# Fitting a minibinder to a zinc-finger domain-containing protein

The surface this binder covers is mostly helical, with aromatic and other nonpolar side chains lying among charged ones. It belongs to a transcription factor zinc-finger domain-containing protein from Candidatus Rokubacteria bacterium, and the sequence shown may be just one domain. The binder, 80 residues long, meets it mainly through two helices.

Target: MYAIPPRLEVAPEPQLTGVSCPDCGGSLSVEPEGKRADLVFKCRVGHTYSVTELLVAKEERLHARLWTAYTAMMELEALLHDLAAREANEDGRQRYAQRGEVARRQAGRLRRLIEDDTPLTLPAEGDAT

Starting binder: DDEELEKELIEFIKSLKEKIKKLLNNKGSKLYKRRKRWLIKHYKSIKKVYKIYAKHYEISEELKEAFKELEKVYKELKKQ

The predicted pose of the binder on its target:
């Protein structure tokens, strides 16, 4: 059923959320939509999200950033490994090796965060919760 | 220390393989398409890490086999 818009201007003003758009990185505003006042998030370039869509997208971005950090840590470890192998000074070799061990430990911590697939923000599938 | 790094990578690869297998056994899930997209990206990331490791270390047969098995389930996932 189409509806004739109310003559009264009752829609609340969109409010800035301080939350970035998962697609473009721009600021999201939020406003209620429809009679149930379901929240809709919108960025300036037109990306829109329900609450569920936003939560899923933000968690996906979080995991992508964890993977980026893990990869960077593994690259740093590999660099330190090579620098240790090329260093003529014994104290320098030990310093590089010690930093490599730190990188390995931190990579393990990042791995464990990535492997923990317990949703931080995802609602249960379905509306029954 | 090199043995510990390799062990960690092997376990990570095996964990990702099992997640892909679990998704393939749950194709009816409402989250299937999103989870598939996620695991494809994870595979690409771990492949990059594997290549970094291979440039700087000798690759054990255990590590080679772990990655080969992961690649098999990834290819099955992509066939859809």
């Amino acid at each position: 059923m189409y509806a004739i818009p109310p003559r009264l201007e009752v829609a609340p003003e969109p409010q800035l959320t301080g939350v970035s758009c998962p697609d473009c990185g721009g600021s999201l505003s939020v406003e209620p939509e429809g009679k149930r006042a379901d929240l809709v998030f919108k960025c300036r370039v037109g990306h829109t999200y329900s609450v569920t869509e936003l939560l899923v997208a933000k968690e996906e971005r979080l995991h992508a950033r964890l993977w980026t950090a893990y990869t960077a840590m593994m690259e740093l470890e590999a660099l330190l490994h090579d620098l240790a192998a090329r260093e003529a000074n014994e104290d320098g070799r030990q310093r590089y090796a010690q930093r490599g061990e730190v990188a390995r430990r931190q990579a393990g911590r990042l791995r464990r965060l990535i492997e923990d697939d317990t949703p931080l923000t995802l609602p249960a599938e379905g509306d029954a919760t | 220390d090199d043995e510990e790094l390799e062990k960690e990578l092997i376990e990570f690869i095996k964990s990702l393989k099992e997640k892909i297998k679990k998704l393939l056994n749950n194709k009816g899930s409402k989250l299937y398409k999103r989870r598939k997209r996620w695991l494809i990206k994870h595979y690409k990331s771990i492949k990059k890490v594997y290549k970094i490791y291979a440039k700087h270390y000798e690759i054990s047969e255990e590590l080679k086999e772990a990655f080969k098995e992961l690649e098999k389930v990834y290819k099955e996932l992509k066939k859809q």

All structures and changes in binding here are computed, and none has been checked by experiment. Every swap is in the binder, and each mutant is compared with its parent, the best design so far.

## Along the two helices

What is the likely effect of L31E?

Prediction: Likely a large loss in binding. Binder L31, in helix 2, has no steady contact with the target, yet the mutant cannot be placed with confidence. Lost contacts do not explain this, though the new acid may disturb the binder's own fold.

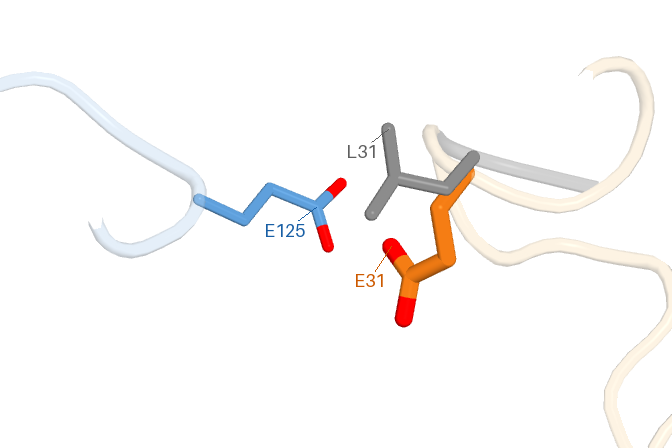
L31E is overlaid on the parent's pose near target E125, with the old side chain gray, the new one orange and target residues blue. Each close-up shows one of several predicted models, with close polar atoms joined by dashes; the text goes by what most predictions agree on, which may be fewer bonds.

Does F12E tend to improve or spoil binding?

Prediction: It tends to spoil it badly. From helix 1, F12 nestles among target W67, Y70, R111, I114 and E115. Glutamate leaves the model without a reliable pose, probably because it puts a charge where a ring covered nonpolar surface.

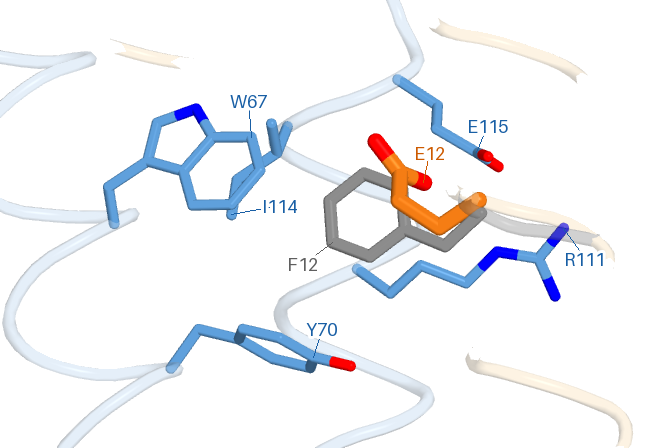
F12E is overlaid on the parent's pose among target W67, Y70, R111, I114 and E115.

Is the E8H mutant a better binder than the parent?

Prediction: No, it is a poorer binder. E8, in helix 1, only grazes target G108 and R111, but with histidine the pose becomes uncertain. A negative charge may be useful near the target's arginines even without close contact.

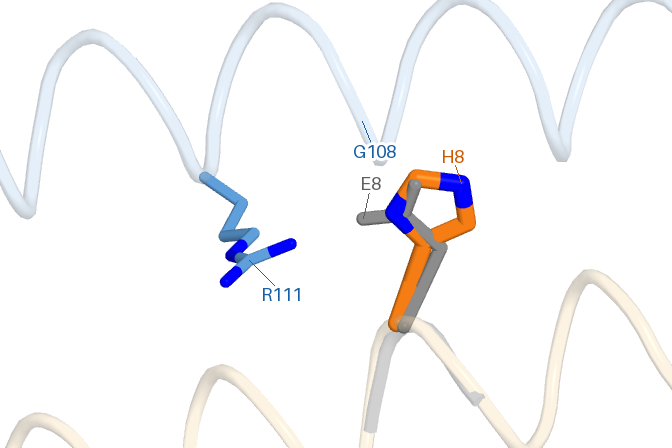
E8H is overlaid on the parent's pose beside target G108 and R111.

Suppose we introduce K19D. What happens to binding?

Prediction: Binding decreases sharply. K19, further along helix 1, brushes target I114, E115 and D117. Aspartate would bring a negative charge toward those acids, and repulsion may be why no dependable pose emerges.

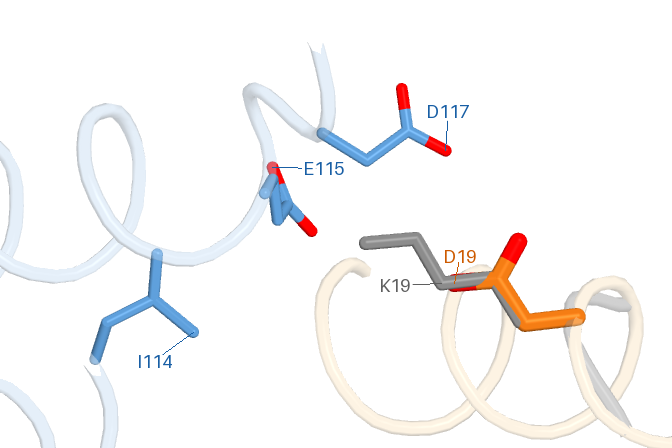
K19D is overlaid on the parent's pose near target I114, E115 and D117.

True or false: I52R would outperform the parent.

Prediction: False, it would fall far short. I52, in helix 2, rests against target E75. Arginine might seem a natural partner for that acid, but the mutant has no convincing placement. The site appears to suit a compact nonpolar side chain better.

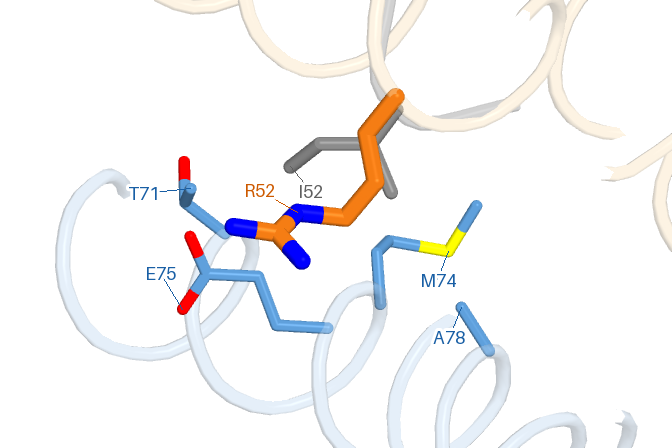
I52R is overlaid on the parent's pose near target T71, M74, E75 and A78.

## Position 57 and the helix 1 side

What would you expect Y57R to do to binding strength, if anything?

Prediction: Probably strengthen it. In the loop after helix 2, Y57 hydrogen-bonds to target E77 and leans on H81. Arginine still lies against the histidine and turns the hydrogen bond into a salt bridge, a plausible source of the gain.

Helix 1 adjusts too. Binder E8 replaces D2 in a salt bridge with target R104, E4 settles against that arginine, and L5 reaches target E77. This mutant becomes the parent.

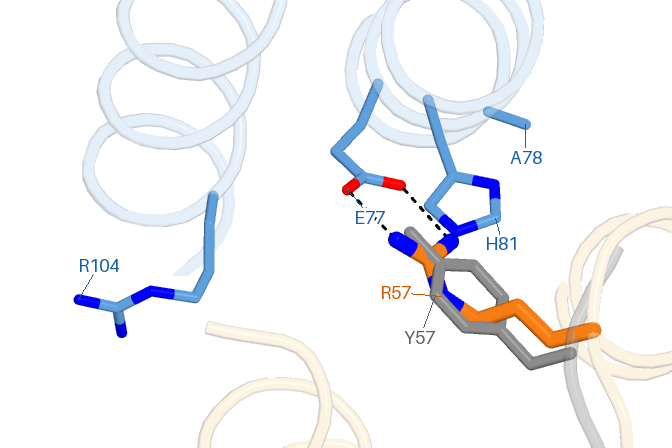
Y57R is shown with target E77, A78, H81 and R104.

What is the likely effect of F12M/R57G?

Prediction: Likely a large loss in binding. Methionine removes the ring seated by target W67 and Y70, while glycine removes the side chain that pairs with target E77. No trustworthy pose remains, and the loss cannot be divided between the swaps.

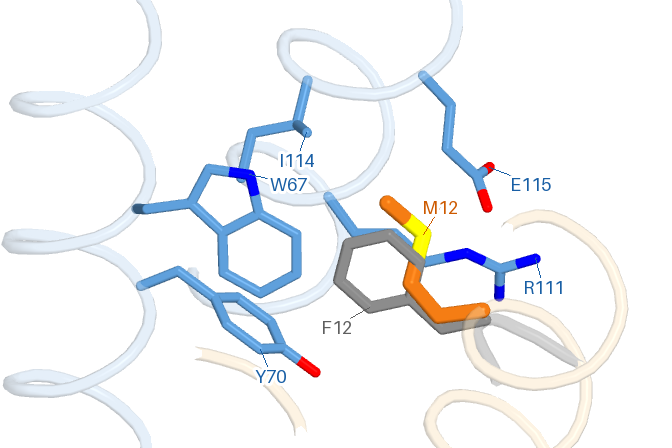
F12M is overlaid on the parent's pose among target W67, Y70, R111, I114 and E115.

Does D1G/I46M tend to improve or spoil binding?

Prediction: It tends to improve it. At the binder's N-terminus, glycine keeps the backbone hydrogen bond to target E101 while removing a negative charge near that acid. In helix 2, methionine touches target W67 as isoleucine did.

Elsewhere, binder E8 moves against target R104, and K19 forms a salt bridge with target D117. Either swap could be responsible, and both are carried forward.

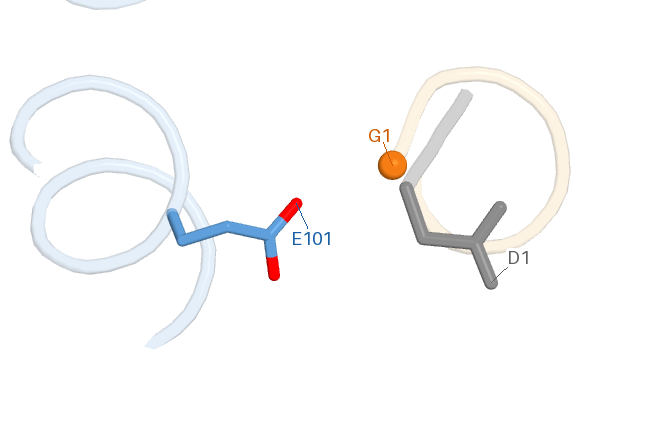
D1G is shown beside target E101.

## Around target W67 and Y70

Is the V49K mutant a better binder than the parent?

Prediction: No, it is a far poorer binder. V49, in helix 2, fits against target Y70, T71 and M74. Lysine leaves the pose unresolved, presumably because a long, charged side chain is hard to bury in this largely nonpolar spot.

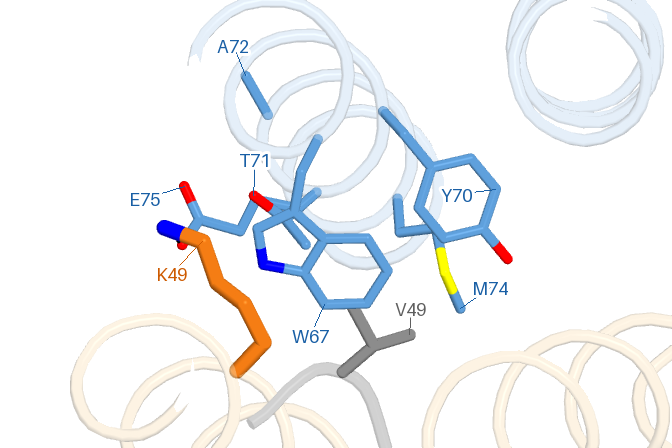
V49K is shown with nearby target residues, including Y70, T71 and M74.

Suppose we introduce E4D/F12W. What happens to binding?

Prediction: Binding decreases sharply. In helix 1, the shorter D4 gives up the salt bridge that E4 makes with target R104 and hardly reaches it. W12 keeps the same neighbors as phenylalanine.

Binder L5, E8 and V49 also lose touch with target E77, R104 and T71, respectively. The larger ring may nudge the helices out of place, but the shortened acid could matter as much.

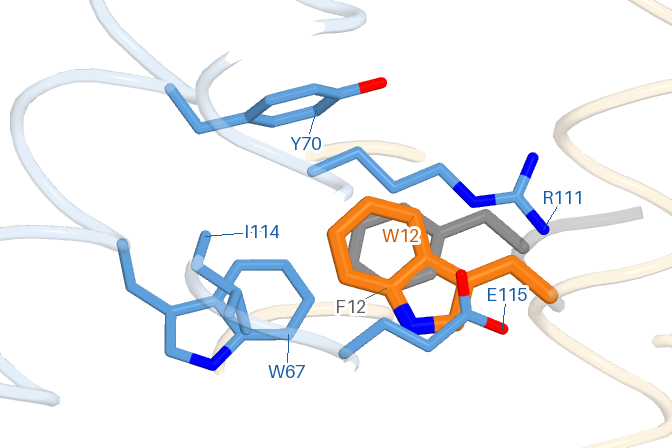
F12W is shown among target W67, Y70, R111, I114 and E115.

True or false: L39Y/H42D would outperform the parent.

Prediction: True, it would outperform it. Both positions lie in helix 2. L39 has no lasting target contact, whereas tyrosine extends a hydrogen bond to target D117. H42 simply rests against target W67 in this parent, while aspartate touches and hydrogen-bonds to both H63 and W67.

These added polar contacts plausibly explain the gain, though neither swap is tested alone. Both enter the new parent.

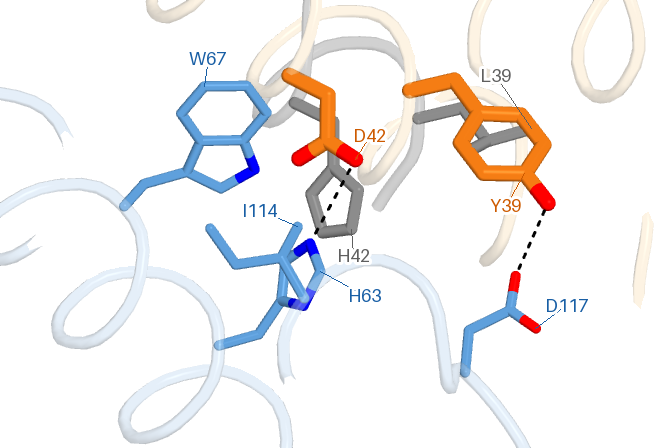
L39Y/H42D is shown with target H63, W67, I114 and D117.

What would you expect S45N to do to binding strength, if anything?

Prediction: Probably nothing. Serine and asparagine both sit against target W67 from helix 2, so this position seems to accept either small polar side chain. The parent keeps S45.

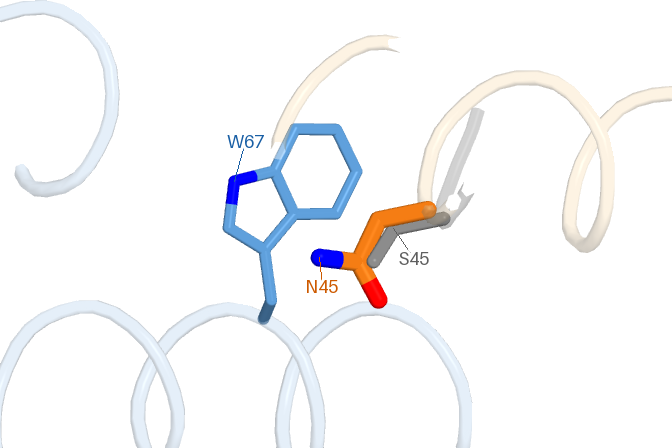
S45N is shown beside target W67.

## The charged rim and position 42

What is the likely effect of D2A/E11R?

Prediction: Likely no real change. In helix 1, alanine loses only the faint contact of D2 with target H81. R11, however, replaces a salt bridge to target R111 with a close approach of like charges. Binder E8 and S15 also lose hydrogen bonds to target R111 and E115.

The contacts do not explain the tie, although exposed polar pairings often contribute little. The parent stays.

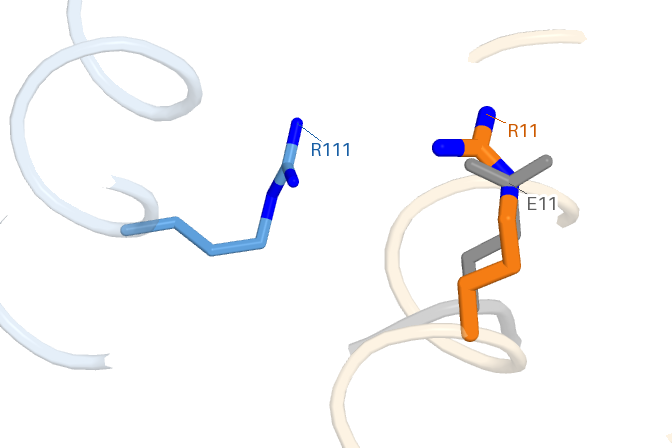
E11R is shown beside target R111.

Does K19A/D42S tend to improve or spoil binding?

Prediction: It tends to spoil it badly. In the parent, K19 pairs with target D117 and hydrogen-bonds to the backbone of E115, while D42 engages target H63 and W67. Alanine cannot make the lysine's bonds, and serine lacks the aspartate's charge and reach. The pose becomes unreliable, and either swap may be the cause.

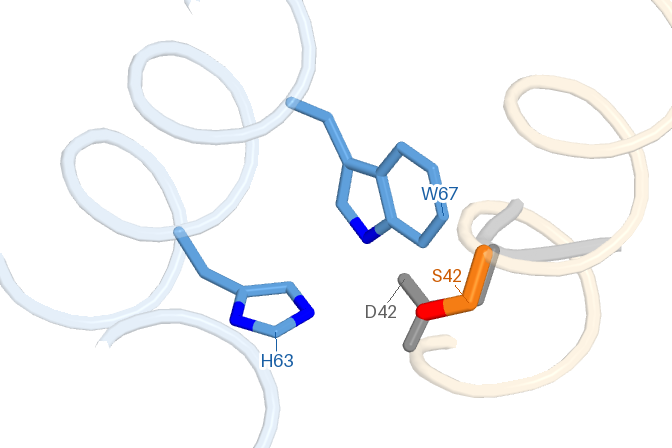
D42S is overlaid on the parent's pose beside target H63 and W67.

Is the E11W/D42Q mutant a better binder than the parent?

Prediction: No, it is a far poorer binder, with no credible pose. Tryptophan replaces the acid paired with target R111, and glutamine puts a longer, neutral group by target H63 and W67. The earlier tie with R11 suggests that the salt bridge is dispensable, leaving tryptophan's bulk or the loss of D42 as likelier causes.

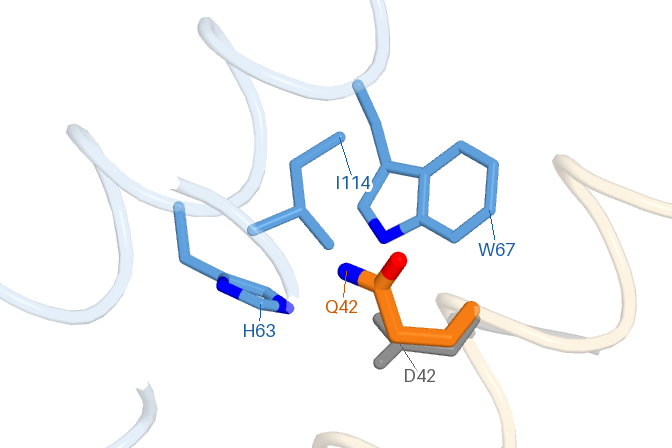
D42Q is overlaid on the parent's pose near target H63, W67 and I114.

Suppose we introduce R34M/R57G. What happens to binding?

Prediction: Binding decreases. In helix 2, R34 lies against target V56, whereas methionine meets target L122. G57 loses the salt bridge to target E77 and the hold on H81. Binder G1 also loses its hydrogen bond to target E101, and E8 sits less closely against R104.

Both mutants containing R57G fall behind, which fits a useful role for that arginine, though each carries a second swap. The parent is retained.

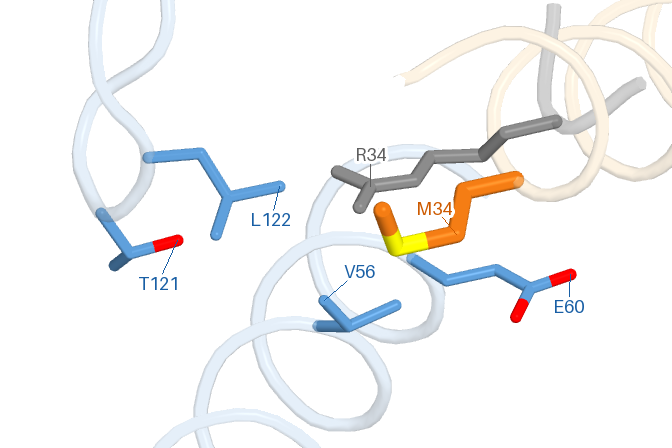
R34M is shown with target V56, E60, T121 and L122.

## What this target wants

The best design overall is D1G/L39Y/H42D/I46M/Y57R. It is predicted to bind far better than the starting binder, and its interface is modelled with confidence.

Final binder: GDEELEKELIEFIKSLKEKIKKLLNNKGSKLYKRRKRWYIKDYKSMKKVYKIYAKHREISEELKEAFKELEKVYKELKKQ

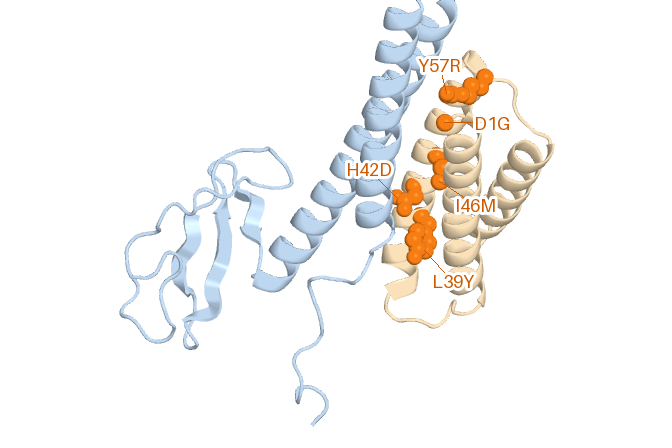
The final complex shows the target in pale blue and the binder in pale orange, with side chains that differ from the start as orange spheres.

The predictions favor a nonpolar center: binder F12 among target W67, Y70 and I114, V49 against target Y70, T71 and M74, and I52 beside target E75. Binder M46 also covers target W67, as does position 45, where serine and asparagine serve about equally.

Around that center, they favor matched polar partners. Binder R57 pairs with target E77, K19 with target D117, and the glutamates at 4 and 8 with target R104. Binder Y39 and D42, favored as a pair, supply hydrogen bonds to target D117, H63 and W67, while G1 is favored together with M46.

The predictions argue against glutamate at binder positions 12 and 31, aspartate at 19, histidine at 8, lysine at 49 and arginine at 52. Replacing F12 with methionine or tryptophan, D42 with serine or glutamine, or R57 with glycine also looks unpromising, although that evidence comes only from double swaps.